The target is a C1q domain-containing protein from Crassostrea gigas.

Target sequence: MEELNFLRQRMDRLQHIITDLSKRGNVNQSLSIETFETRTKQTGNAIRGISTSSIAFYASMSSNEPNVGTHHLLIFDHELLNVRNGYHPHSGVFIAPESGIYVFMWTLRLYEQSIVLVVNGIDYTSIYNRETPGADESVTGYAIARVNQGEDVFLRSHSSFTGTGDIISNDYGLSTFGVWLLC

Starting minibinder sequence: MSAREQAIEFAEFIIEQAKKRGASEEAIEVLKEMLELLKKGEYDEVLPEFFPVVRQFYAVITQ

Co-folded model of the target and the binder:
Amino acid sequence: MEELNFLRQRMDRLQHIITDLSKRGNVNQSLSIETFETRTKQTGNAIRGISTSSIAFYASMSSNEPNVGTHHLLIFDHELLNVRNGYHPHSGVFIAPESGIYVFMWTLRLYEQSIVLVVNGIDYTSIYNRETPGADESVTGYAIARVNQGEDVFLRSHSSFTGTGDIISNDYGLSTFGVWLLC
Amino acid sequence: MSAREQAIEFAEFIIEQAKKRGASEEAIEVLKEMLELLKKGEYDEVLPEFFPVVRQFYAVITQ
Repeated sequence: MEELNFLRQRMDRLQHIITDLSKRGNVNQSLSIETFETRTKQTGNAIRGISTSSIAFYASMSSNEPNVGTHHLLIFDHELLNVRNGYHPHSGVFIAPESGIYVFMWTLRLYEQSIVLVVNGIDYTSIYNRETPGADESVTGYAIARVNQGEDVFLRSHSSFTGTGDIISNDYGLSTFGVWLLC
Repeated sequence: MSAREQAIEFAEFIIEQAKKRGASEEAIEVLKEMLELLKKGEYDEVLPEFFPVVRQFYAVITQ
């Protein structure tokens, strides 16, 4: 009991920090002057006819995603496939195990929502559904993107457009997210 | 991988992201304290609360 409170106290502190950051709005933090070049000698490990770069995940929402406001990161908690463990189902983030060109695909059951694919902190593409009143609709998006090793990719609701309703996922139709390494 | 192991891995990832994105020293210290607590104890009952809070932090610093 007392031990559990120690972690909750830190979560409360972090929540206050989050609130303060949200009040300030988006302070420009684009100035990152970093050395790009890291030279690593790589000799062919894929010569043996065995794919050494198979990377893929496919995950679904096991239930509806509630309380979808602005800037809400989507969680696909039920992983069906997670080759090389790039997808983290508790966090909802894909972290690229290798640099390459990836294909991302998602299907979401939406009322009125705008959903953004974020690649390494950049809004890369988005989908939008304008609901039929009182009904969700199944909407599919995809993207082809270069992602460097260690970079993150995730789906979230739009940063400023407040949509409506939950994101629906059930046995009639699952909301899903998947990726595979193209090359 | 257990939920505890995933929480530890996620905390480690978020600390690195916070540093890369120039988060405040206070934020990074709080995250480090959370990581050390996760390594030392059994917090399975509070992990449903932990993941959403840390995800929200990540969303804010990636805006």

All structures and binding effects described here were computed by a model rather than measured.

## Candidate 1: positions 34 and 51

The binder received Met34→Phe and Phe51→Leu. Met34, in its second helix, had rested against the target's Leu7, Arg10 and Met11, and Phe51, in its third, against His90.

The variant was predicted to lose affinity, and the starting design remained the reference. The model could not place it with confidence. A rigid ring may fit poorly where flexible methionine lay, but either substitution could have been responsible.

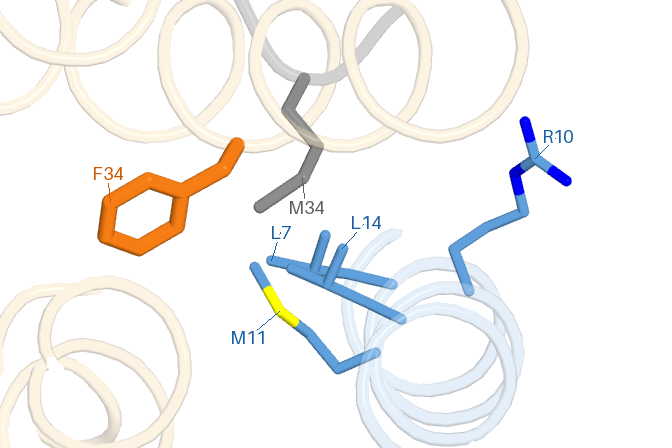
Met34→Phe near the target's Leu7, Arg10 and Met11, with the old side chain gray, the new one orange and target residues blue. The close-ups each come from a single predicted structure, whose polar contacts are dashed; the description keeps to bonds found in a majority of the models.

## Candidate 2: positions 56 and 63

Gln56→Lys and Gln63→Ser altered the binder's third helix and tail, where the glutamines had touched the target's Ile18 and His71, respectively.

Per the model, binding moved sharply upward, and this became the reference. Lys56 kept Ile18, reached His71 and hydrogen-bonded to the backbone of the target's Thr70, while Ser63 hydrogen-bonded to His71. Together they probably secured this target loop, though their shares could not be separated.

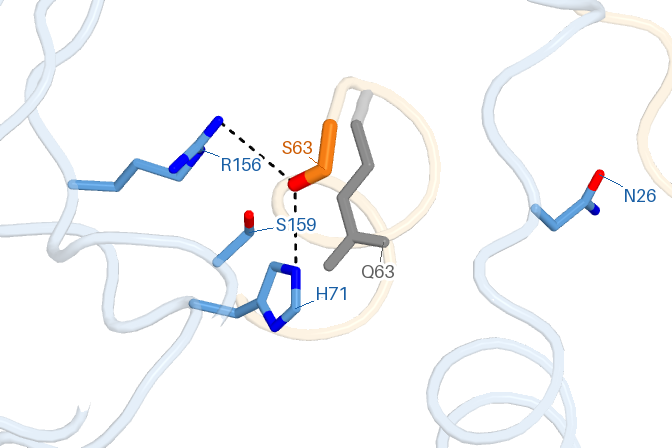
Gln63→Ser with the target's Asn26, His71, Arg156 and Ser159.

## Candidate 3: positions 6 and 53

Next came Gln6→Glu and Val53→Ile. Gln6, in the binder's first helix, had hydrogen-bonded to the target's His90, and Val53, in the third, had touched Leu14.

This variant was predicted to perform better than the reference, and replaced it. Glu6 contacted the target's His88 and accepted hydrogen bonds from the backbone of His90 and Ser91 and from the Ser91 side chain. Ile53 reached Met11 as well as Leu14. A carboxylate suits a loop offering hydrogen-bond donors, and a larger aliphatic group suits a greasy helix face, so either may have helped.

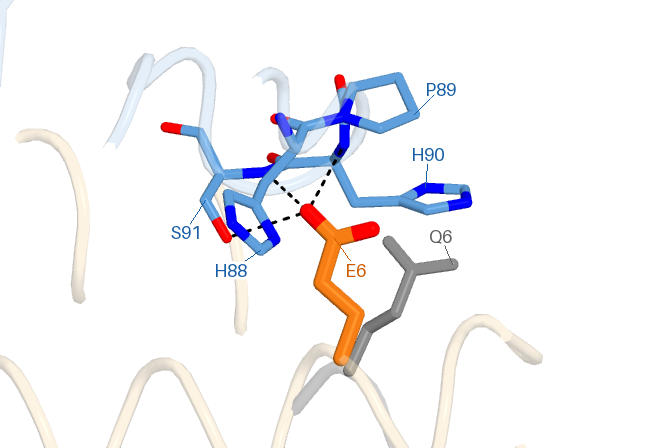
Gln6→Glu beside the target's His88, Pro89, His90 and Ser91.

## Candidate 4: positions 10 and 30

The binder's Phe10, which lay against the target's Ser91, and Val30, against Arg10, underwent Phe10→Leu and Val30→Glu.

In a word, the prediction was worse, and by a wide margin. No reliable binding arrangement emerged. Glutamate might seem a natural partner for arginine, but a charge in a closely packed spot can be costly, as can losing an aromatic ring.

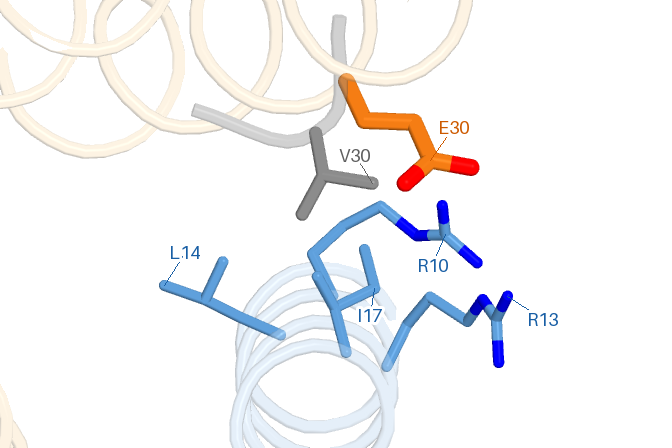
Val30→Glu, laid onto the earlier design's pose, near the target's Arg10, Arg13, Leu14 and Ile17.

## Candidate 5: positions 10 and 37

Phe10→Thr replaced the same binder ring beside the target's Ser91. It came with Leu37→Lys, at a second-helix site touching the target's Glu3, Phe6 and Leu7.

The pair hurt predicted binding badly, again leaving the complex uncertain. Losing Phe10 was a shared suspect with the previous candidate, although lysine could also have been unwelcome beside the target's hydrophobic side chains.

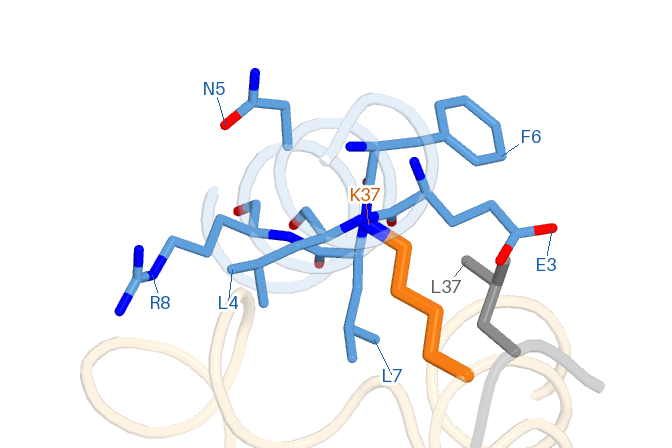
Leu37→Lys, laid onto the earlier design's pose, near the target's Glu3, Phe6 and Leu7.

## Candidate 6: positions 27 and 56

This candidate combined Ala27→Ile and Lys56→His. The binder's Ala27 had touched the target's Ile17, while Lys56 had contacted Ile18, His71 and the Thr70 backbone.

The variant was expected to bind about as well as the reference, which stayed in place. Ile27 still met Ile17, and His56 kept Ile18 and His71 without the Thr70 hydrogen bond. That bond may be dispensable, unless the larger residue at 27 compensated.

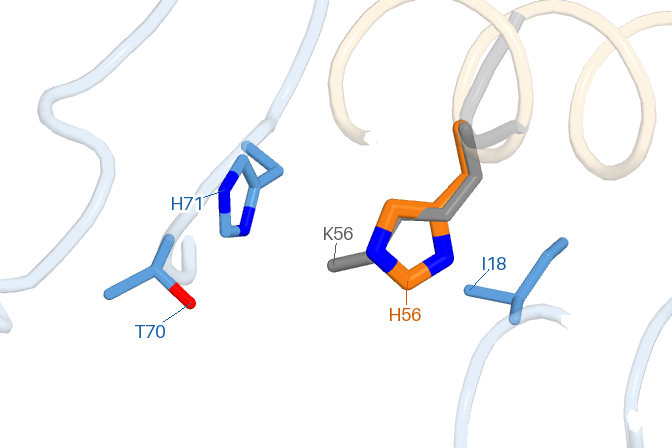
Lys56→His with the target's Ile18, Thr70 and His71.

## Candidate 7: position 13

Phe13→Thr was made alone. This first-helix residue of the binder had lain against Ile95 and Asp152 on the target's strands.

The variant lost much of its predicted affinity. Thr13 still touched Asp152 but no longer Ile95, and the binder's Glu6 lost its hydrogen bond to the Ser91 side chain. A small polar residue apparently could not cover the surface that the ring had.

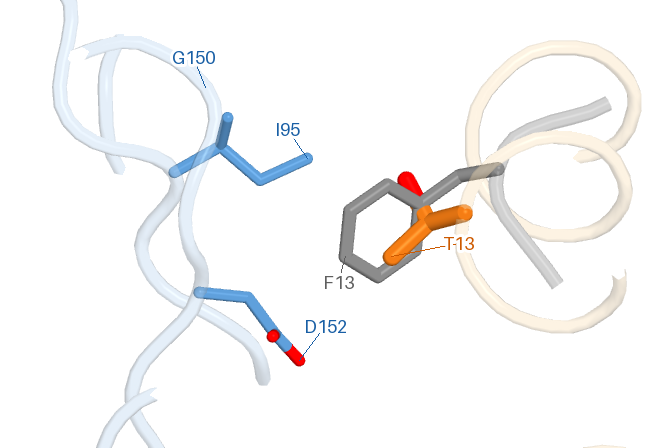
Phe13→Thr near the target's Ile95, Gly150 and Asp152.

## Candidate 8: positions 57 and 63

Phe57→Val and Ser63→Phe came together. The binder's Phe57 had packed against the target's Leu14 and Ile18, and Ser63 had hydrogen-bonded to His71.

Modelled binding moved steeply downward, with no dependable placement on the target. Valine may have been too short for the hydrophobic patch, or phenylalanine too bulky for the tail's polar surroundings.

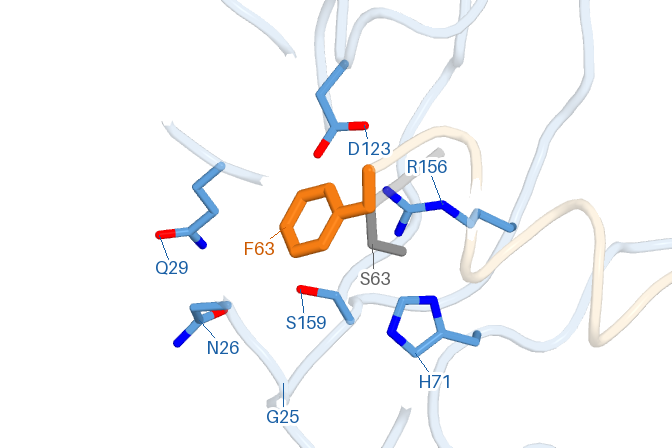
Ser63→Phe among target residues including Asn26, His71, Asp123 and Arg156.

## Candidate 9: positions 40 and 56

Lys40→Glu and Lys56→Glu reversed two binder charges. Lys40 had only grazed the target's Glu3, whereas Lys56 had engaged Ile18, Thr70 and His71.

The variant was computed to perform far worse than the reference. Glu40 sat near the like-charged Glu3, and Glu56 retained only Ile18. Repulsion and loss of the loop contacts were both plausible causes. Unlike lysine, a carboxylate cannot donate a hydrogen bond to a backbone carbonyl.

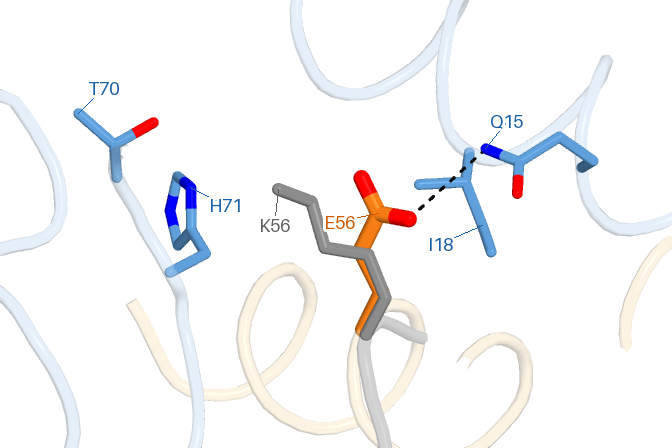
Lys56→Glu with the target's Gln15, Ile18, Thr70 and His71.

## Candidate 10: position 16

Glu16→Lys reversed a charge in the binder's first helix, at a site with no lasting target contact.

The predicted effect was neutral, and the reference was kept. Lys16 found no steady partner either, which probably explains why its charge mattered so little.

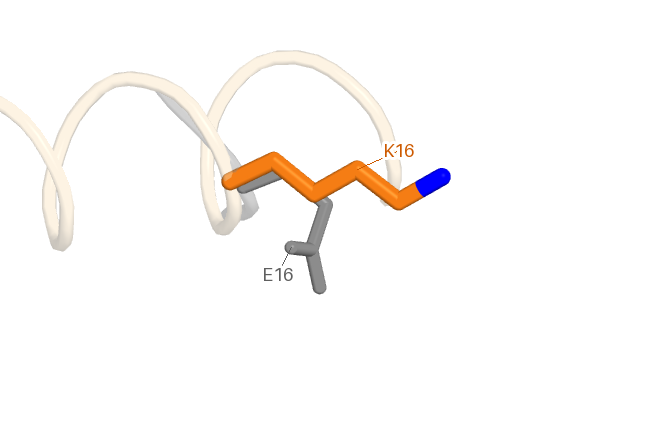
Glu16→Lys, with no target residue close enough to be drawn.

## Candidate 11: position 57

Phe57→Leu, on its own, trimmed the binder side chain lying against the target's Leu14 and Ile18.

The change helped predicted binding and was carried into the new reference. Leu57 kept Ile18 but gave up Leu14. Elsewhere, the binder's Phe10 gained the target's Val93, Ser24 gained Leu21 and Glu33 gained Phe6, while some other contacts lapsed. Leucine may have let the helices settle more comfortably, though the contacts alone did not explain the gain.

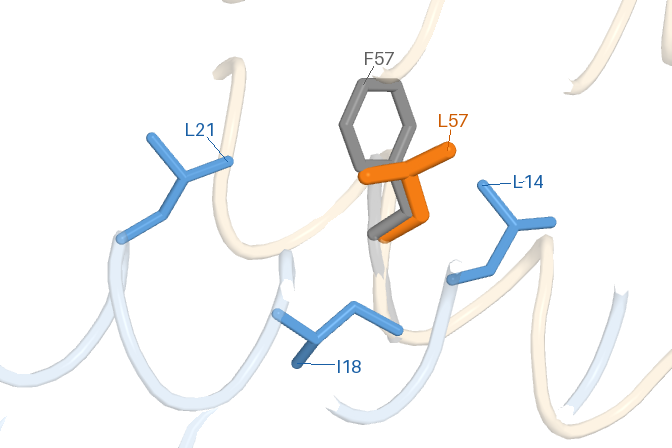
Phe57→Leu beside the target's Leu14, Ile18 and Leu21.

## Candidate 12: positions 53 and 63

Ile53→Thr was paired with Ser63→Gln. The binder's Ile53 had covered the target's Met11, Leu14 and Gln15, and Ser63 had hydrogen-bonded to His71.

The variant was predicted to bind less avidly than the reference. Thr53 formed a hydrogen bond to Gln15 but lost Met11, and Gln63 only brushed its neighbours. The binder's Glu49 also lost its salt bridge to the target's Arg8. The new polar bond apparently did not make up for these losses.

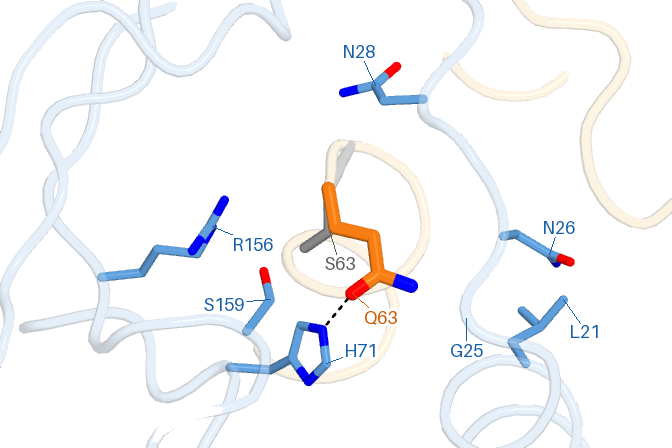
Ser63→Gln among target residues including Asn26, His71, Arg156 and Ser159.

## Candidate 13: positions 43 and 49

The substitutions were Tyr43→Glu and Glu49→Tyr. Tyr43, in a binder loop, had packed against the target's Glu3, Leu4 and Leu7. Glu49 had touched Met11 and formed a salt bridge with Arg8.

Predicted affinity fell heavily. Glu43 made no stable contact, and Tyr49 kept Met11 without the salt bridge. The binder had lost both hydrophobic cover and a charge pair on the target's helix, and either could have been costly.

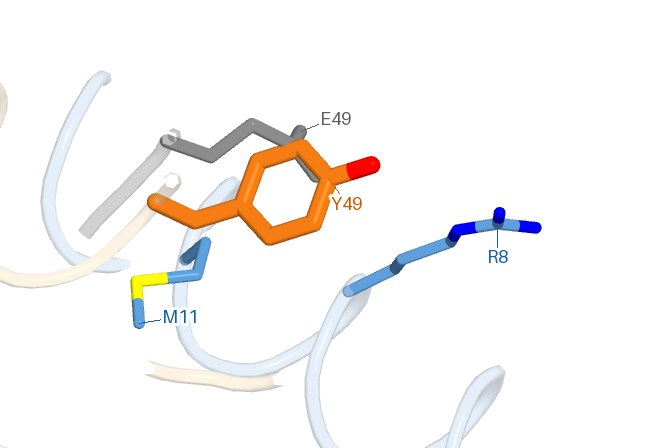
Glu49→Tyr next to the target's Arg8 and Met11.

## Candidate 14: positions 37 and 63

Ser63→Gln returned, this time with Leu37→Thr. The binder's Ser63 had bonded to the target's His71, and Leu37 had touched Glu3, Phe6 and Leu7.

Per the model, binding moved neither up nor down, so the reference stood. Thr37 kept the same partners, and Gln63 hydrogen-bonded to His71 while touching the target's Asn26. Since glutamine seemed acceptable here, Thr53 became the likelier cause of the decline in candidate 12.

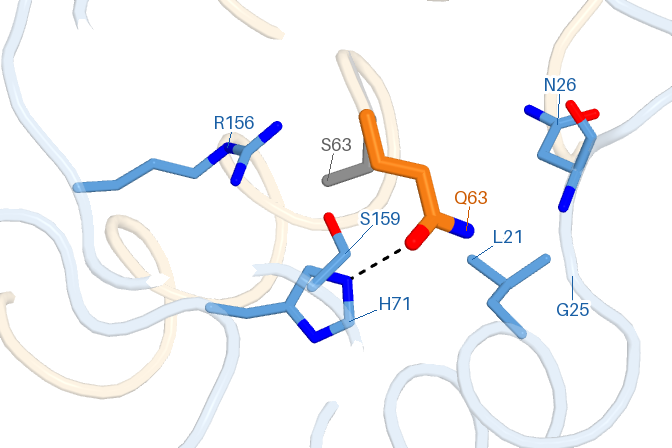
Ser63→Gln near the target's Leu21, Asn26, His71 and Arg156.

## Candidate 15: position 38

Leu38→Tyr enlarged a residue in the binder's second helix that had made only glancing contact with the target's Leu7.

The variant was predicted to perform far worse than the reference, and the model found no convincing complex. So slight a contact did not explain this. Tyrosine may have crowded the interface or disturbed the binder's own packing.

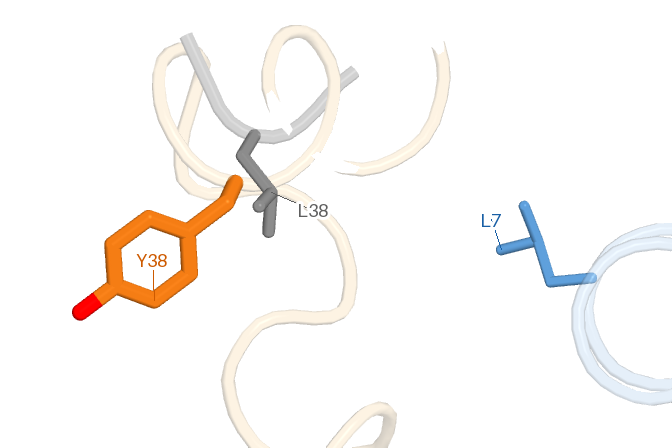
Leu38→Tyr near the target's Leu7.

## Candidate 16: positions 3 and 58

Ala3→Glu accompanied Tyr58→Leu. The binder's Ala3 had touched the target's His90, while Tyr58 had packed against Asp152 and Phe154 and hydrogen-bonded to Asp152.

The computed verdict was much worse. Glu3 of the binder still met His90, but Leu58 held only Phe154. Losing tyrosine's ring and hydroxyl was the more obvious explanation, although this pair did not isolate it.

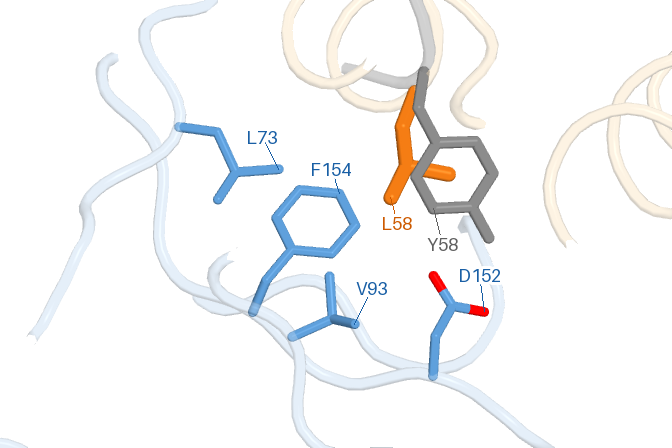
Tyr58→Leu with the target's Leu73, Val93, Asp152 and Phe154.

## Candidate 17: positions 30 and 60

This candidate carried Val30→Thr and Val60→Leu. The binder's Val30 had contacted the target's Arg10 and Leu14, and Val60 had contacted Leu21 and His71.

The changes hurt predicted binding. Both new residues kept the old partners, with Thr30 adding Arg13 and Leu60 adding Ile18, so wider contact was no guarantee of improvement. A hydroxyl beside the target's Leu14, or extra bulk at 60, may have fitted less well.

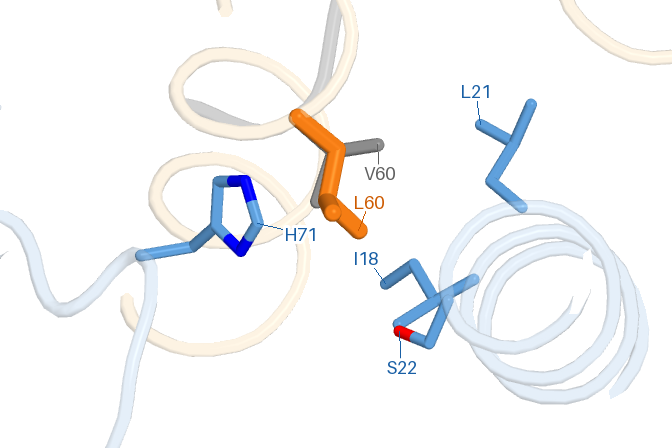
Val60→Leu beside the target's Ile18, Leu21, Ser22 and His71.

## Candidate 18: positions 10 and 60

Phe10→Leu and Val60→Ala shrank two binder residues. Phe10 had lain against the target's Ser91 and Val93, and Val60 against Leu21 and His71.

The variant was expected to bind far less avidly than the reference. Leu10 lost Val93, Ala60 traded His71 for Ile18, and the binder's Glu6 lost its hydrogen bond to the His90 backbone. Every candidate lacking Phe10 had fared badly, suggesting that the ring matters, though it was never replaced alone.

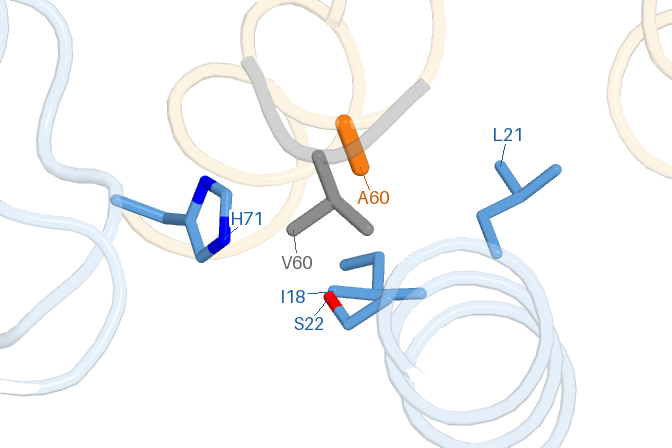
Val60→Ala near the target's Ile18, Leu21, Ser22 and His71.

## The resulting design

The best design overall was candidate 11, carrying Gln6→Glu, Val53→Ile, Gln56→Lys, Phe57→Leu and Gln63→Ser. It was predicted to bind far better than the starting design, with a confidently modelled interface.

Final sequence: MSAREEAIEFAEFIIEQAKKRGASEEAIEVLKEMLELLKKGEYDEVLPEFFPIVRKLYAVITS

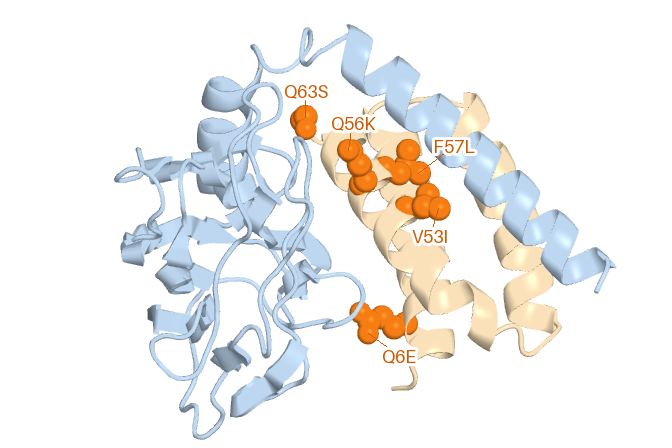
The whole final complex, with the target pale blue, the binder pale orange and the side chains that differ from the start as orange spheres.

## What this target wants

Along the target's helix, from Leu4 to Leu21, the predictions favored well-fitted hydrophobic side chains: the binder's Val30, Met34, Tyr43, Ile53, Leu57 and Val60, with Glu26, Glu33, Glu45 and Glu49 pairing with nearby target arginines. Bigger was not necessarily better, as leucine beat phenylalanine at 57.

On the target's strands, they favored the binder's aromatic Phe10, Phe13 and Tyr58, with the clearest evidence for Phe13. The target's loops appeared to suit hydrogen bonding: a carboxylate at binder position 6 for His90 and Ser91, lysine or perhaps histidine at 56 near Thr70 and His71, and serine or possibly glutamine at 63 for His71.

The predictions argued against shrinking Phe13 or putting tyrosine at 38. With less certainty, because the substitutions came in pairs, they also disfavored replacing Phe10, Tyr43 or Tyr58, adding rings at 34 or 63, placing polar residues at 30 or 53, and introducing glutamate at 40 or 56 or lysine at 37.